# Nanobody variants against a YdhG-like domain-containing protein

The target is a YdhG-like domain-containing protein from Cytophagales.

Target sequence: MTVRTFIADQPSPQREIMTILRSWILDLGQHIQEKISAKIPYFYFYGPLCYLHAQRDGVDLGFTKGYELTDEEKLLESRGRKHVKTITFFSVTQLEEQEESLRHILNEAAILNEYRFRQQQKKKAK

Starting nanobody, numbered sequentially along the chain: QVQLQESGGGLVQAGGSLRLSCAASEHNFIYLSLGWFRQAPGKEREFVAAISSGDGSTYYADSVKGRFTISRDNAKRTQYLQMSSLKPEDTAVYYCAATPGRKRLGSEERYIYWGQGTQVTVSS

This is the structural model for those sequences.
């Protein structure tokens, strides 16, 4: 099963919300990889980046290393977890109101993933 | 990977003006907060100015407030430090820096990418 077909099978409004989020995540670059893992869409860029998880009335966008993100507007919640941070969207309107802030968070996550990967490569080359 | 290159340093008379430029190689430049730091001989590197990637808010060290202006041109992937009313105390190597973060932009440890520095010398 592909991420595309998984999203197509979701009910509204989850399908539309996931479609938009997928588009914004893929906009990060040509090297973004996507797959179904643990029965949900995961996205990778120099390691795990984020995931989409359908809820009864909305969609979670989760950042696997959310603890590293600045999140000046405090949009992300730990929900009792040490590393993962999540925001839930209940409508396309709510999602679109947050686009600029989410694009900054997505880009921060991607830039930090690449930076850490390259620092790890430097250590291995020694 | 982000690469930063400063230019525009040089010798200038006290009271004069100078504009530093910092070009970046990163296509996601608009998502980077940008800063300037400086280091005089025998002193620790200190914060000068920063501009946030988000709302474009600017921050200045007290010693340069009102005299220096930081700006950015996203189309050219370049940031600028306009320095005016220069004093001999402004003599230092000036470093361009970048971070994907948007908080604590006056703190050197936030910045993960650094240029090599450009010398500014202010004579009496």
């Amino acid at each position: 099963m592909t991420v595309r077909t998984f999203i197509a099978d979701q009910p509204s409004p989850q399908r539309e919300i996931m479609t938009i989020l997928r588009s914004w995540i893929l906009d990060l670059g040509q090297h973004i990889q996507e797959k179904i893992s643990a029965k949900i869409p995961y996205f990778y860029f120099y390691g795990p980046l984020c995931y989409l998880h359908a809820q009864r009335d909305g969609v979670d966008l989760g950042f696997t290393k959310g603890y590293e993100l600045t999140d000046e507007e405090k949009l992300l919640e730990s929900r009792g977890r040490k590393h993962v941070k999540t925001i839930t969207f209940f409508s396309v309107t709510q999602l679109e109101e947050q686009e600029e802030s989410l694009r900054h968070i997505l880009n921060e996550a991607a830039i930090l993933n690449e930076y850490r990967f390259r620092q790890q490569q430097k250590k291995k080359a020694k | 990977q982000v690469q930063l290159q400063e230019s525009g340093g040089g010798l200038v008379q006290a009271g004069g003006s100078l504009r530093l430029s910092c070009a970046a190689s990163e296509h996601n430049f608009i998502y980077l907060s940008l800063g300037w730091f400086r280091q005089a001989p025998g002193k620790e590197r200190e914060f000068v100015a920063a501009i946030s990637s988000g709302d474009g808010s600017t921050y200045y060290a007290d010693s340069v407030k009102g005299r220096f202006t930081i700006s950015r041109d996203n189309a050219k992937r370049t940031q600028y430090l306009q320095m005016s009313s220069l004093k001999p105390e402004d003599t230092a190597v000036y470093y361009c820096a970048a971070t994907p973060g948007r908080k604590r932009l006056g703190s050197e440890e936030r910045y993960i990418y650094w240029g090599q520095g450009t010398q500014v010398t202010v004579s009496s």

All structures and changes in binding here are predictions, not measurements.

## CDR3 and CDR1 along the target helix

The mutation I112->L in the binder's CDR3 ranks better than the starting design. Both isoleucine and leucine lie against the target's Y115, so the gain may come from a better fit of leucine's shape to the aromatic ring. It comes even though binder P100 loses contact with the target's own L112. This variant becomes the working design.

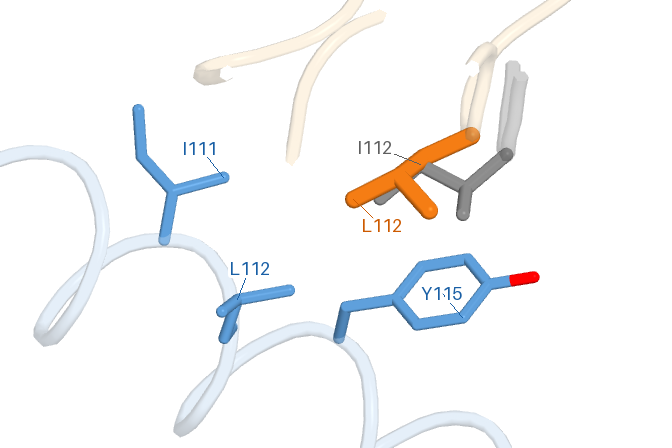
I112->L near target I111, L112 and Y115, with the old side chain in gray, the new one in orange and target residues in blue. Throughout, dashed lines are the polar contacts of just the one model drawn; only those that persist from model to model count as bonds in the text.

Combining N28->W and Y31->T in CDR1 gives a large predicted loss. In the working design, binder N28 hydrogen-bonds to target N107 and the backbone of target L28, while binder Y31 rests against target R103, H104 and N107. The variant cannot be placed on the target with confidence. Either the bulk added at 28 or the ring removed at 31 could be responsible, and neither mutation is kept.

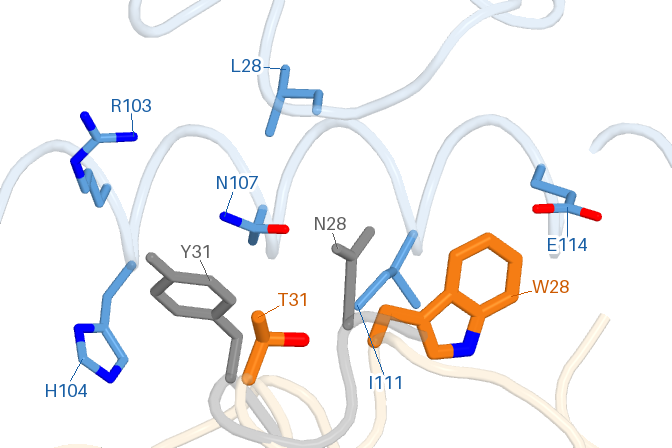
N28->W and Y31->T laid onto the earlier design's pose, with target L28, R103, H104, N107, I111 and E114.

With P100->L in CDR3, the design is expected to be a much weaker binder. The proline sits against E108 and I111 on the target helix, whereas the leucine variant has no reliable binding geometry. Leucine is also nonpolar, which suggests that proline's compact ring, or the restraint it puts on the loop backbone, matters more than hydrophobicity. Proline stays.

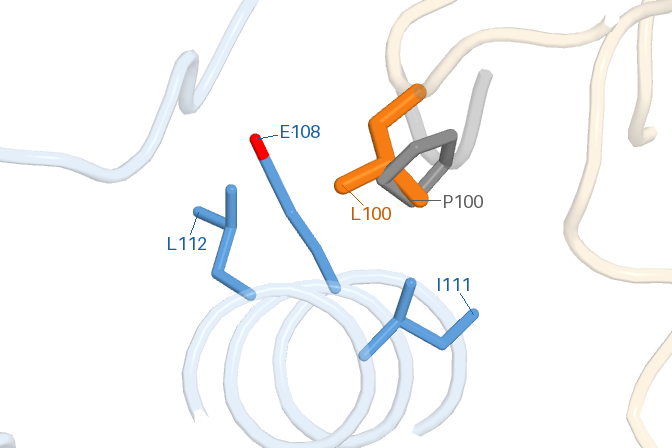
P100->L beside target E108, I111 and L112.

## CDR3 near the target loop

G101->F is predicted to be neutral. The binder's glycine only grazes target T70 and E108, and phenylalanine makes fuller contact with both. Meanwhile binder R102 stops packing against target E72, which may cancel the benefit of the added surface. The working design keeps glycine.

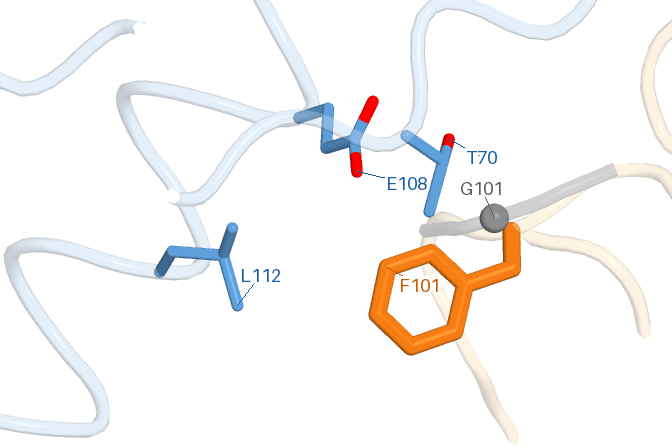
G101->F among target T70, E108 and L112.

R110->Q, also in CDR3, brings a predicted gain. The arginine only brushes target T70, and the glutamine has no lasting contact with the target. Elsewhere, binder P100 regains target L112 and binder K103 settles against T70. The benefit therefore looks indirect, perhaps because a shorter, uncharged side chain lets the loop seat differently. Q110 joins the working design.

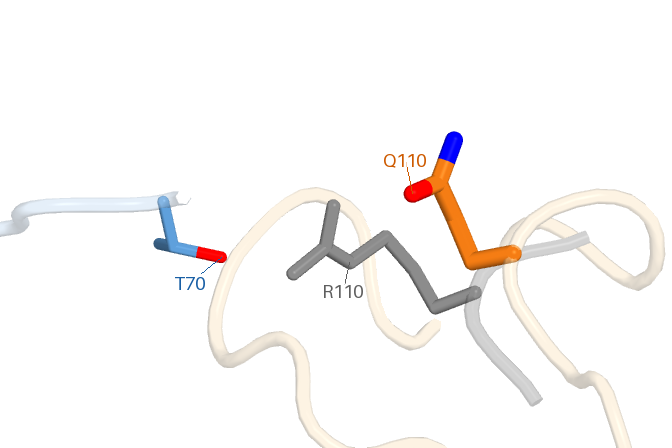
R110->Q near target T70.

## CDR1 and CDR3 around the helix face

The variant carrying Y31->Q and G101->N ranks far lower. Binder Y31 had covered target R103, H104 and N107, and G101 had lightly touched T70 and E108, but with the two amides no trustworthy complex emerges. Position 101 has already accepted a much larger residue, so suspicion falls on the lost tyrosine, although this pair cannot separate the effects. Both mutations are dropped.

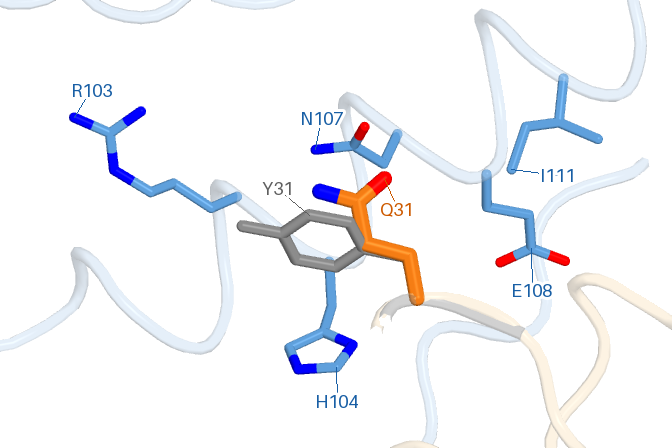
Y31->Q laid onto the earlier design's pose, with target R103, H104, N107, E108 and I111.

On its own, N28->T is predicted to be deleterious. In the current working design the binder's asparagine lies against target I111, while the shorter threonine only skims I111 and N107. A new hydrogen bond between the backbone of binder R102 and target T70 apparently does not compensate. The working design is unchanged.

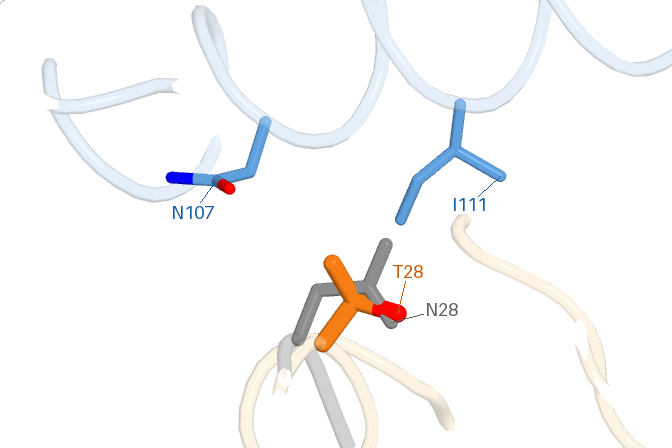
N28->T beside target N107 and I111.

Pairing N28->T with L105->S in CDR3 ranks higher than the working design. Threonine again trades packing on target I111 for glancing contacts, and neither leucine nor serine at binder position 105 touches the target consistently. Since N28->T alone is a predicted loss, the comparison points to L105->S, at least in this pairing.

The serine seems to act through its neighbours. Binder R102 moves its salt bridge from target E72 to E73, binder R104 takes up a salt bridge with E72, and binder K103 exchanges packing on T70 for a hydrogen bond to it. Each of the two glutamates in this target loop now has an arginine partner. Both mutations are carried forward.

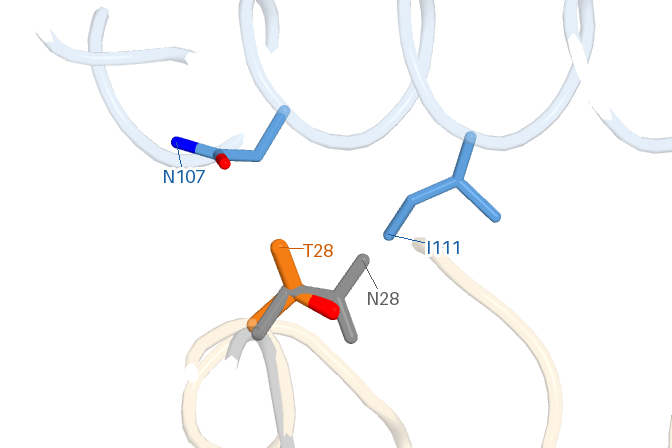
N28->T, from the variant that also carries L105->S, beside target N107 and I111.

## CDR2 and CDR3 around target H104

S53->R in CDR2 is predicted to be strongly deleterious. The binder's serine just reaches target H104, and with arginine the model finds no convincing placement for the nanobody. A long, positively charged side chain may be hard to accommodate beside the histidine. The mutation is not adopted.

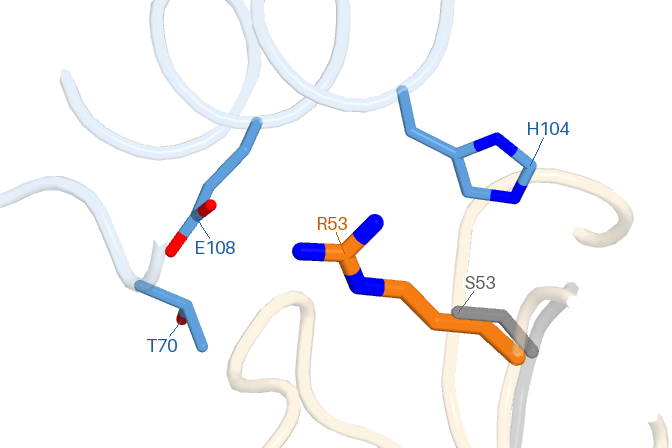
S53->R laid onto the earlier design's pose, with target T70, H104 and E108.

R102->T in CDR3 leaves the ranking about where it was. Threonine preserves the packing against target H104 and replaces the salt bridge to E73 with a hydrogen bond to E72. Binder R104 loses its salt bridge to E72, and binder K103 gives up its hydrogen bond to T70 while coming to rest against E72. The target loop thus seems to accept more than one arrangement of polar partners. Arginine remains in the working design.

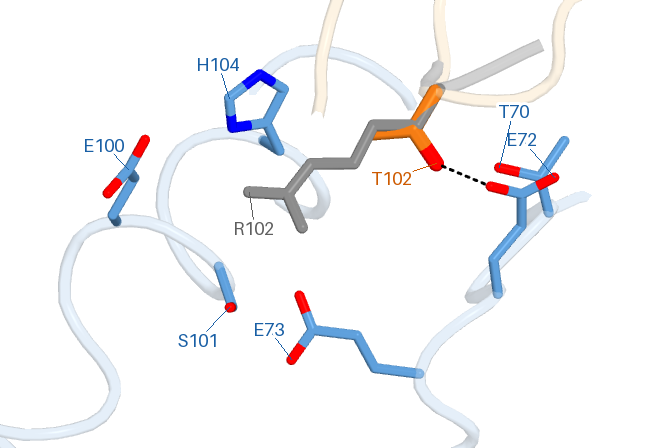
R102->T with target T70, E72, E73, E100, S101 and H104.

## The helix face under CDR1, CDR2 and CDR3

Y31->L ranks far worse. The binder's tyrosine spans target R103, H104 and N107, and with leucine in its place the binding mode becomes uncertain. Leucine retains nonpolar bulk but has neither the flat ring nor the hydroxyl, features that probably suit these planar, polar side chains. Tyrosine is kept.

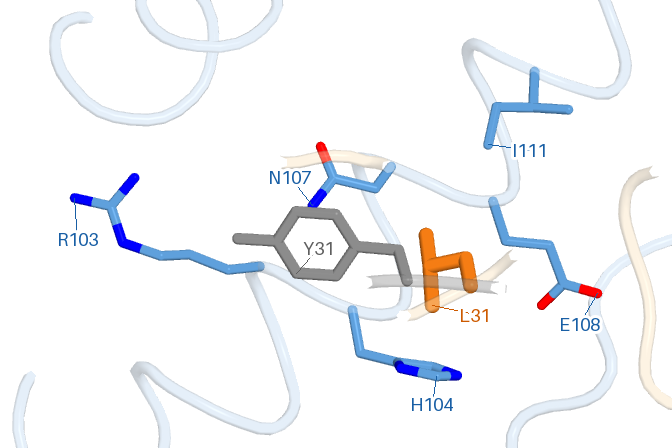
Y31->L near target R103, H104, N107, E108 and I111.

A large predicted loss follows from P100->S. Serine still contacts target E108 and I111, but no longer reaches L112. That hardly explains the size of the drop, since the I112->L variant loses the same contact and ranks better. Taken with the leucine result, it suggests that CDR3 depends on proline's particular shape and rigidity, so P100 stays.

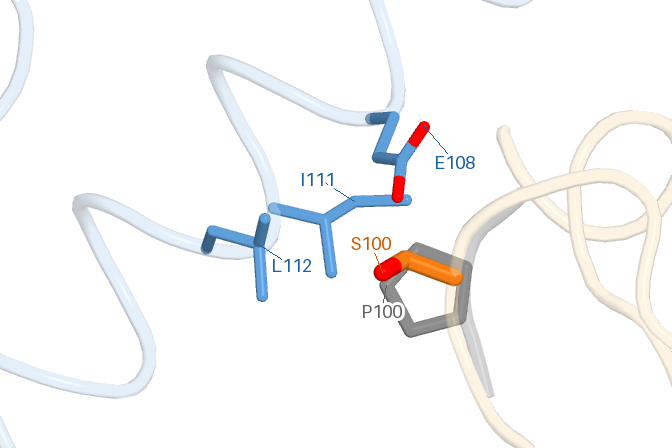
P100->S beside target E108, I111 and L112.

For S53->D, the prediction is essentially no change. Aspartate turns a faint contact with target H104 into a hydrogen bond, and binder T28 gains packing on target I111. Against that, binder Y31 loses target R103 and binder R102 loses H104. The new bond seems to come at the expense of neighbouring contacts, and the mutation is not carried forward.

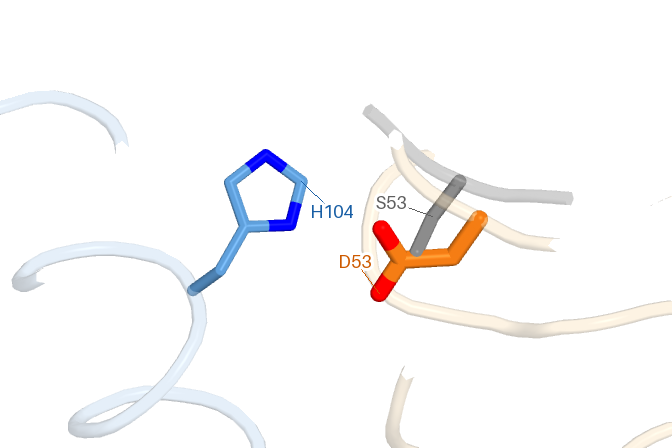
S53->D next to target H104.

## CDR3 beside target I111 and Y115

The Y113->D variant is expected to be a far weaker binder. The binder's tyrosine, at the end of CDR3, lies against target I111 and Y115, and no dependable docking is found with aspartate. A short, charged group is probably a poor substitute for a ring on this largely nonpolar patch. The variant is set aside.

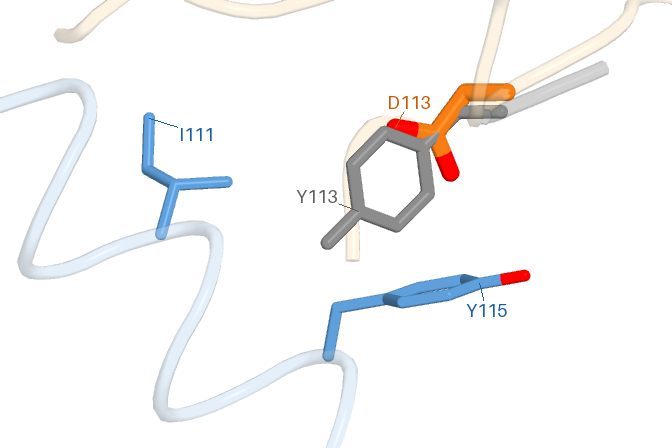
Y113->D beside target I111 and Y115.

Y113->R also ranks much lower. Despite its length, arginine makes only marginal contact with target I111 and Y115. The changes extend along CDR3: binder R102 gains a salt bridge with target E100, binder R104 loses its bridge to E72, and binder K103 goes from hydrogen bonding to simply packing on T70. With both charges faring badly, the likely requirement at 113 is a broad, uncharged surface, and the tyrosine is retained.

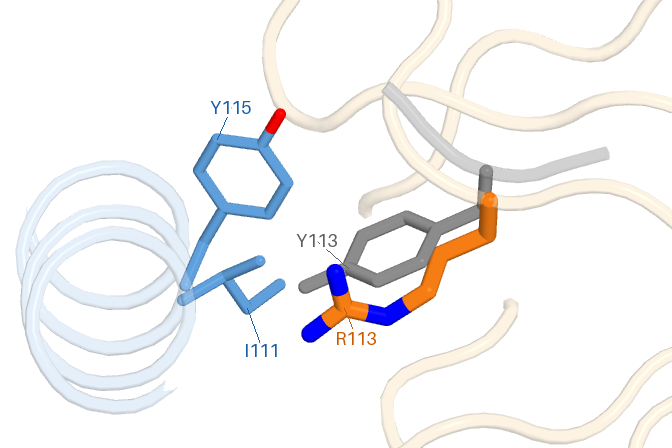
Y113->R beside target I111 and Y115.

## CDR1 and CDR2 beside target H104

Y31->E produces a large predicted loss. Glutamate could in principle pair with target R103, but the variant has no well-defined position on the target. A complementary charge apparently cannot replace the tyrosine's packing across R103, H104 and N107. The working design stands.

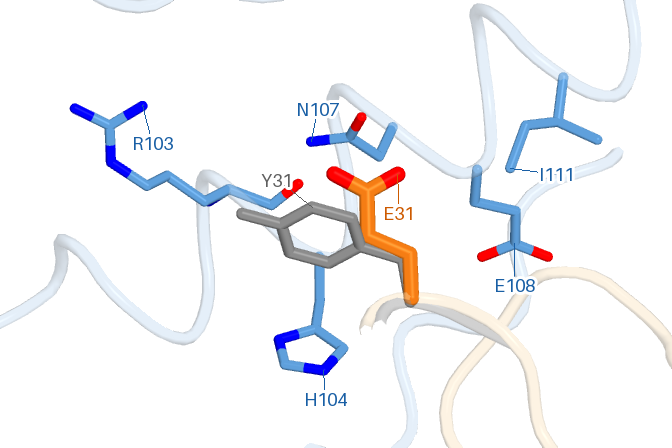
Y31->E laid onto the earlier design's pose, with target R103, H104, N107, E108 and I111.

Made alone, Y31->T ranks far below the working design. Threonine has a hydroxyl but is presumably too short to cover the same three target residues, and again the complex is not modelled with confidence. This mutation could by itself account for the earlier result with N28->W, leaving the tryptophan's effect unknown. Every replacement tried at binder position 31 removes the aromatic ring and gives a large predicted loss, so Y31 stays.

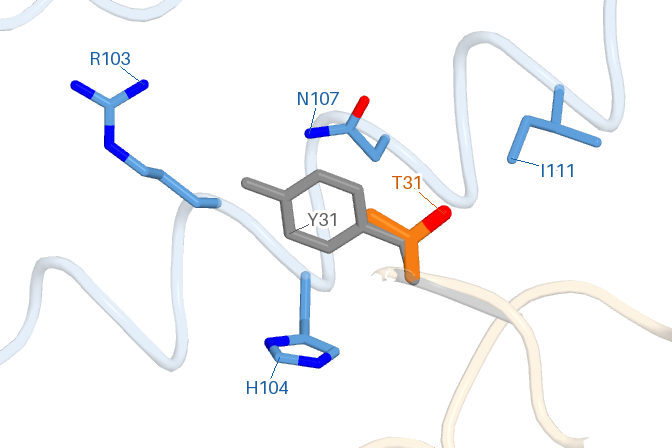
Y31->T laid onto the earlier design's pose, with target R103, H104, N107 and I111.

S53->A is predicted to be beneficial. Like serine, alanine makes only slight contact with target H104, so the contacts do not explain the gain. One reading is that this spot favors a small side chain with no polar group to satisfy, which would fit aspartate's hydrogen bond bringing no net benefit and arginine faring poorly. Alanine enters the working design.

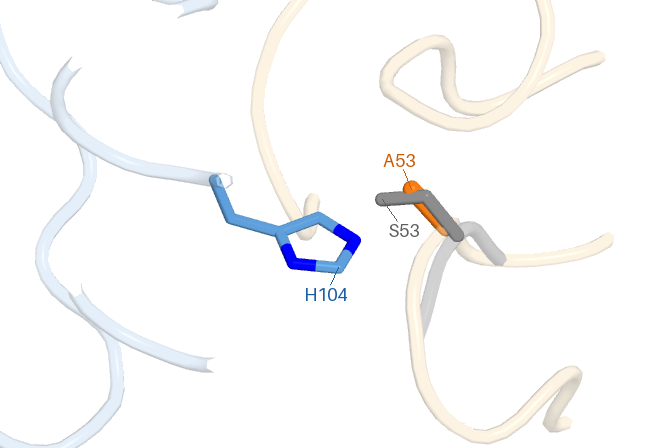
S53->A next to target H104.

## The resulting interface

The best design overall carries N28->T, S53->A, L105->S, R110->Q and I112->L. It ranks far better than the starting nanobody, and its interface is predicted with confidence.

Final sequence: QVQLQESGGGLVQAGGSLRLSCAASEHTFIYLSLGWFRQAPGKEREFVAAISAGDGSTYYADSVKGRFTISRDNAKRTQYLQMSSLKPEDTAVYYCAATPGRKRSGSEEQYLYWGQGTQVTVSS

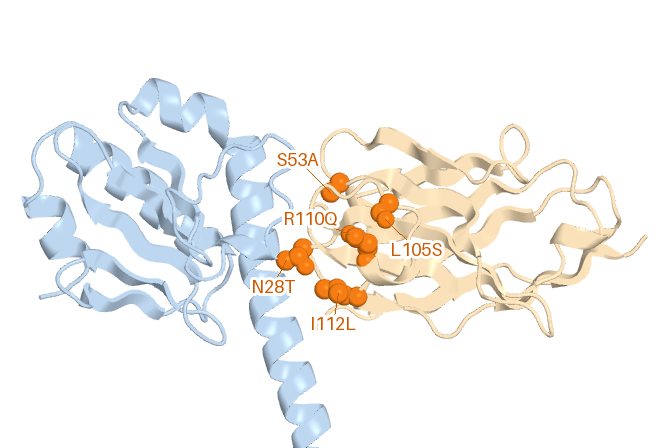
The whole final complex, with the target in pale blue, the binder in pale orange and the side chains that differ from the start as orange spheres.

## What this target wants from a binder

The predictions favor three anchors along the target helix: a tyrosine at binder position 31 across target R103, H104 and N107, a proline at 100 against target E108, I111 and L112, and a tyrosine at 113 against target Y115. Leucine is preferred to isoleucine at binder position 112, which also meets Y115. At the edge of this surface, the binder's framework residue Q1 lies against target R118 and makes a backbone hydrogen bond with E114.

The target's acidic loop is modelled with polar partners, binder R102 pairing with E73 and binder R104 with E72. R102 also hydrogen-bonds to target S101 and H104, yet threonine serves about as well there. In CDR2, the predictions favor a small alanine at 53, next to G54, whose backbone hydrogen-bonds to target H104. Positions with little or no target contact matter too: glutamine at 110 and serine at 105, the latter tested only with T28, appear to help by repositioning CDR3.

The predictions argue against removing the aromatic ring at 31, replacing the proline at 100, placing a charge at 113 or putting arginine at 53. They also give no reward for an extra contact that comes with the loss of others, as with phenylalanine at 101 or aspartate at 53.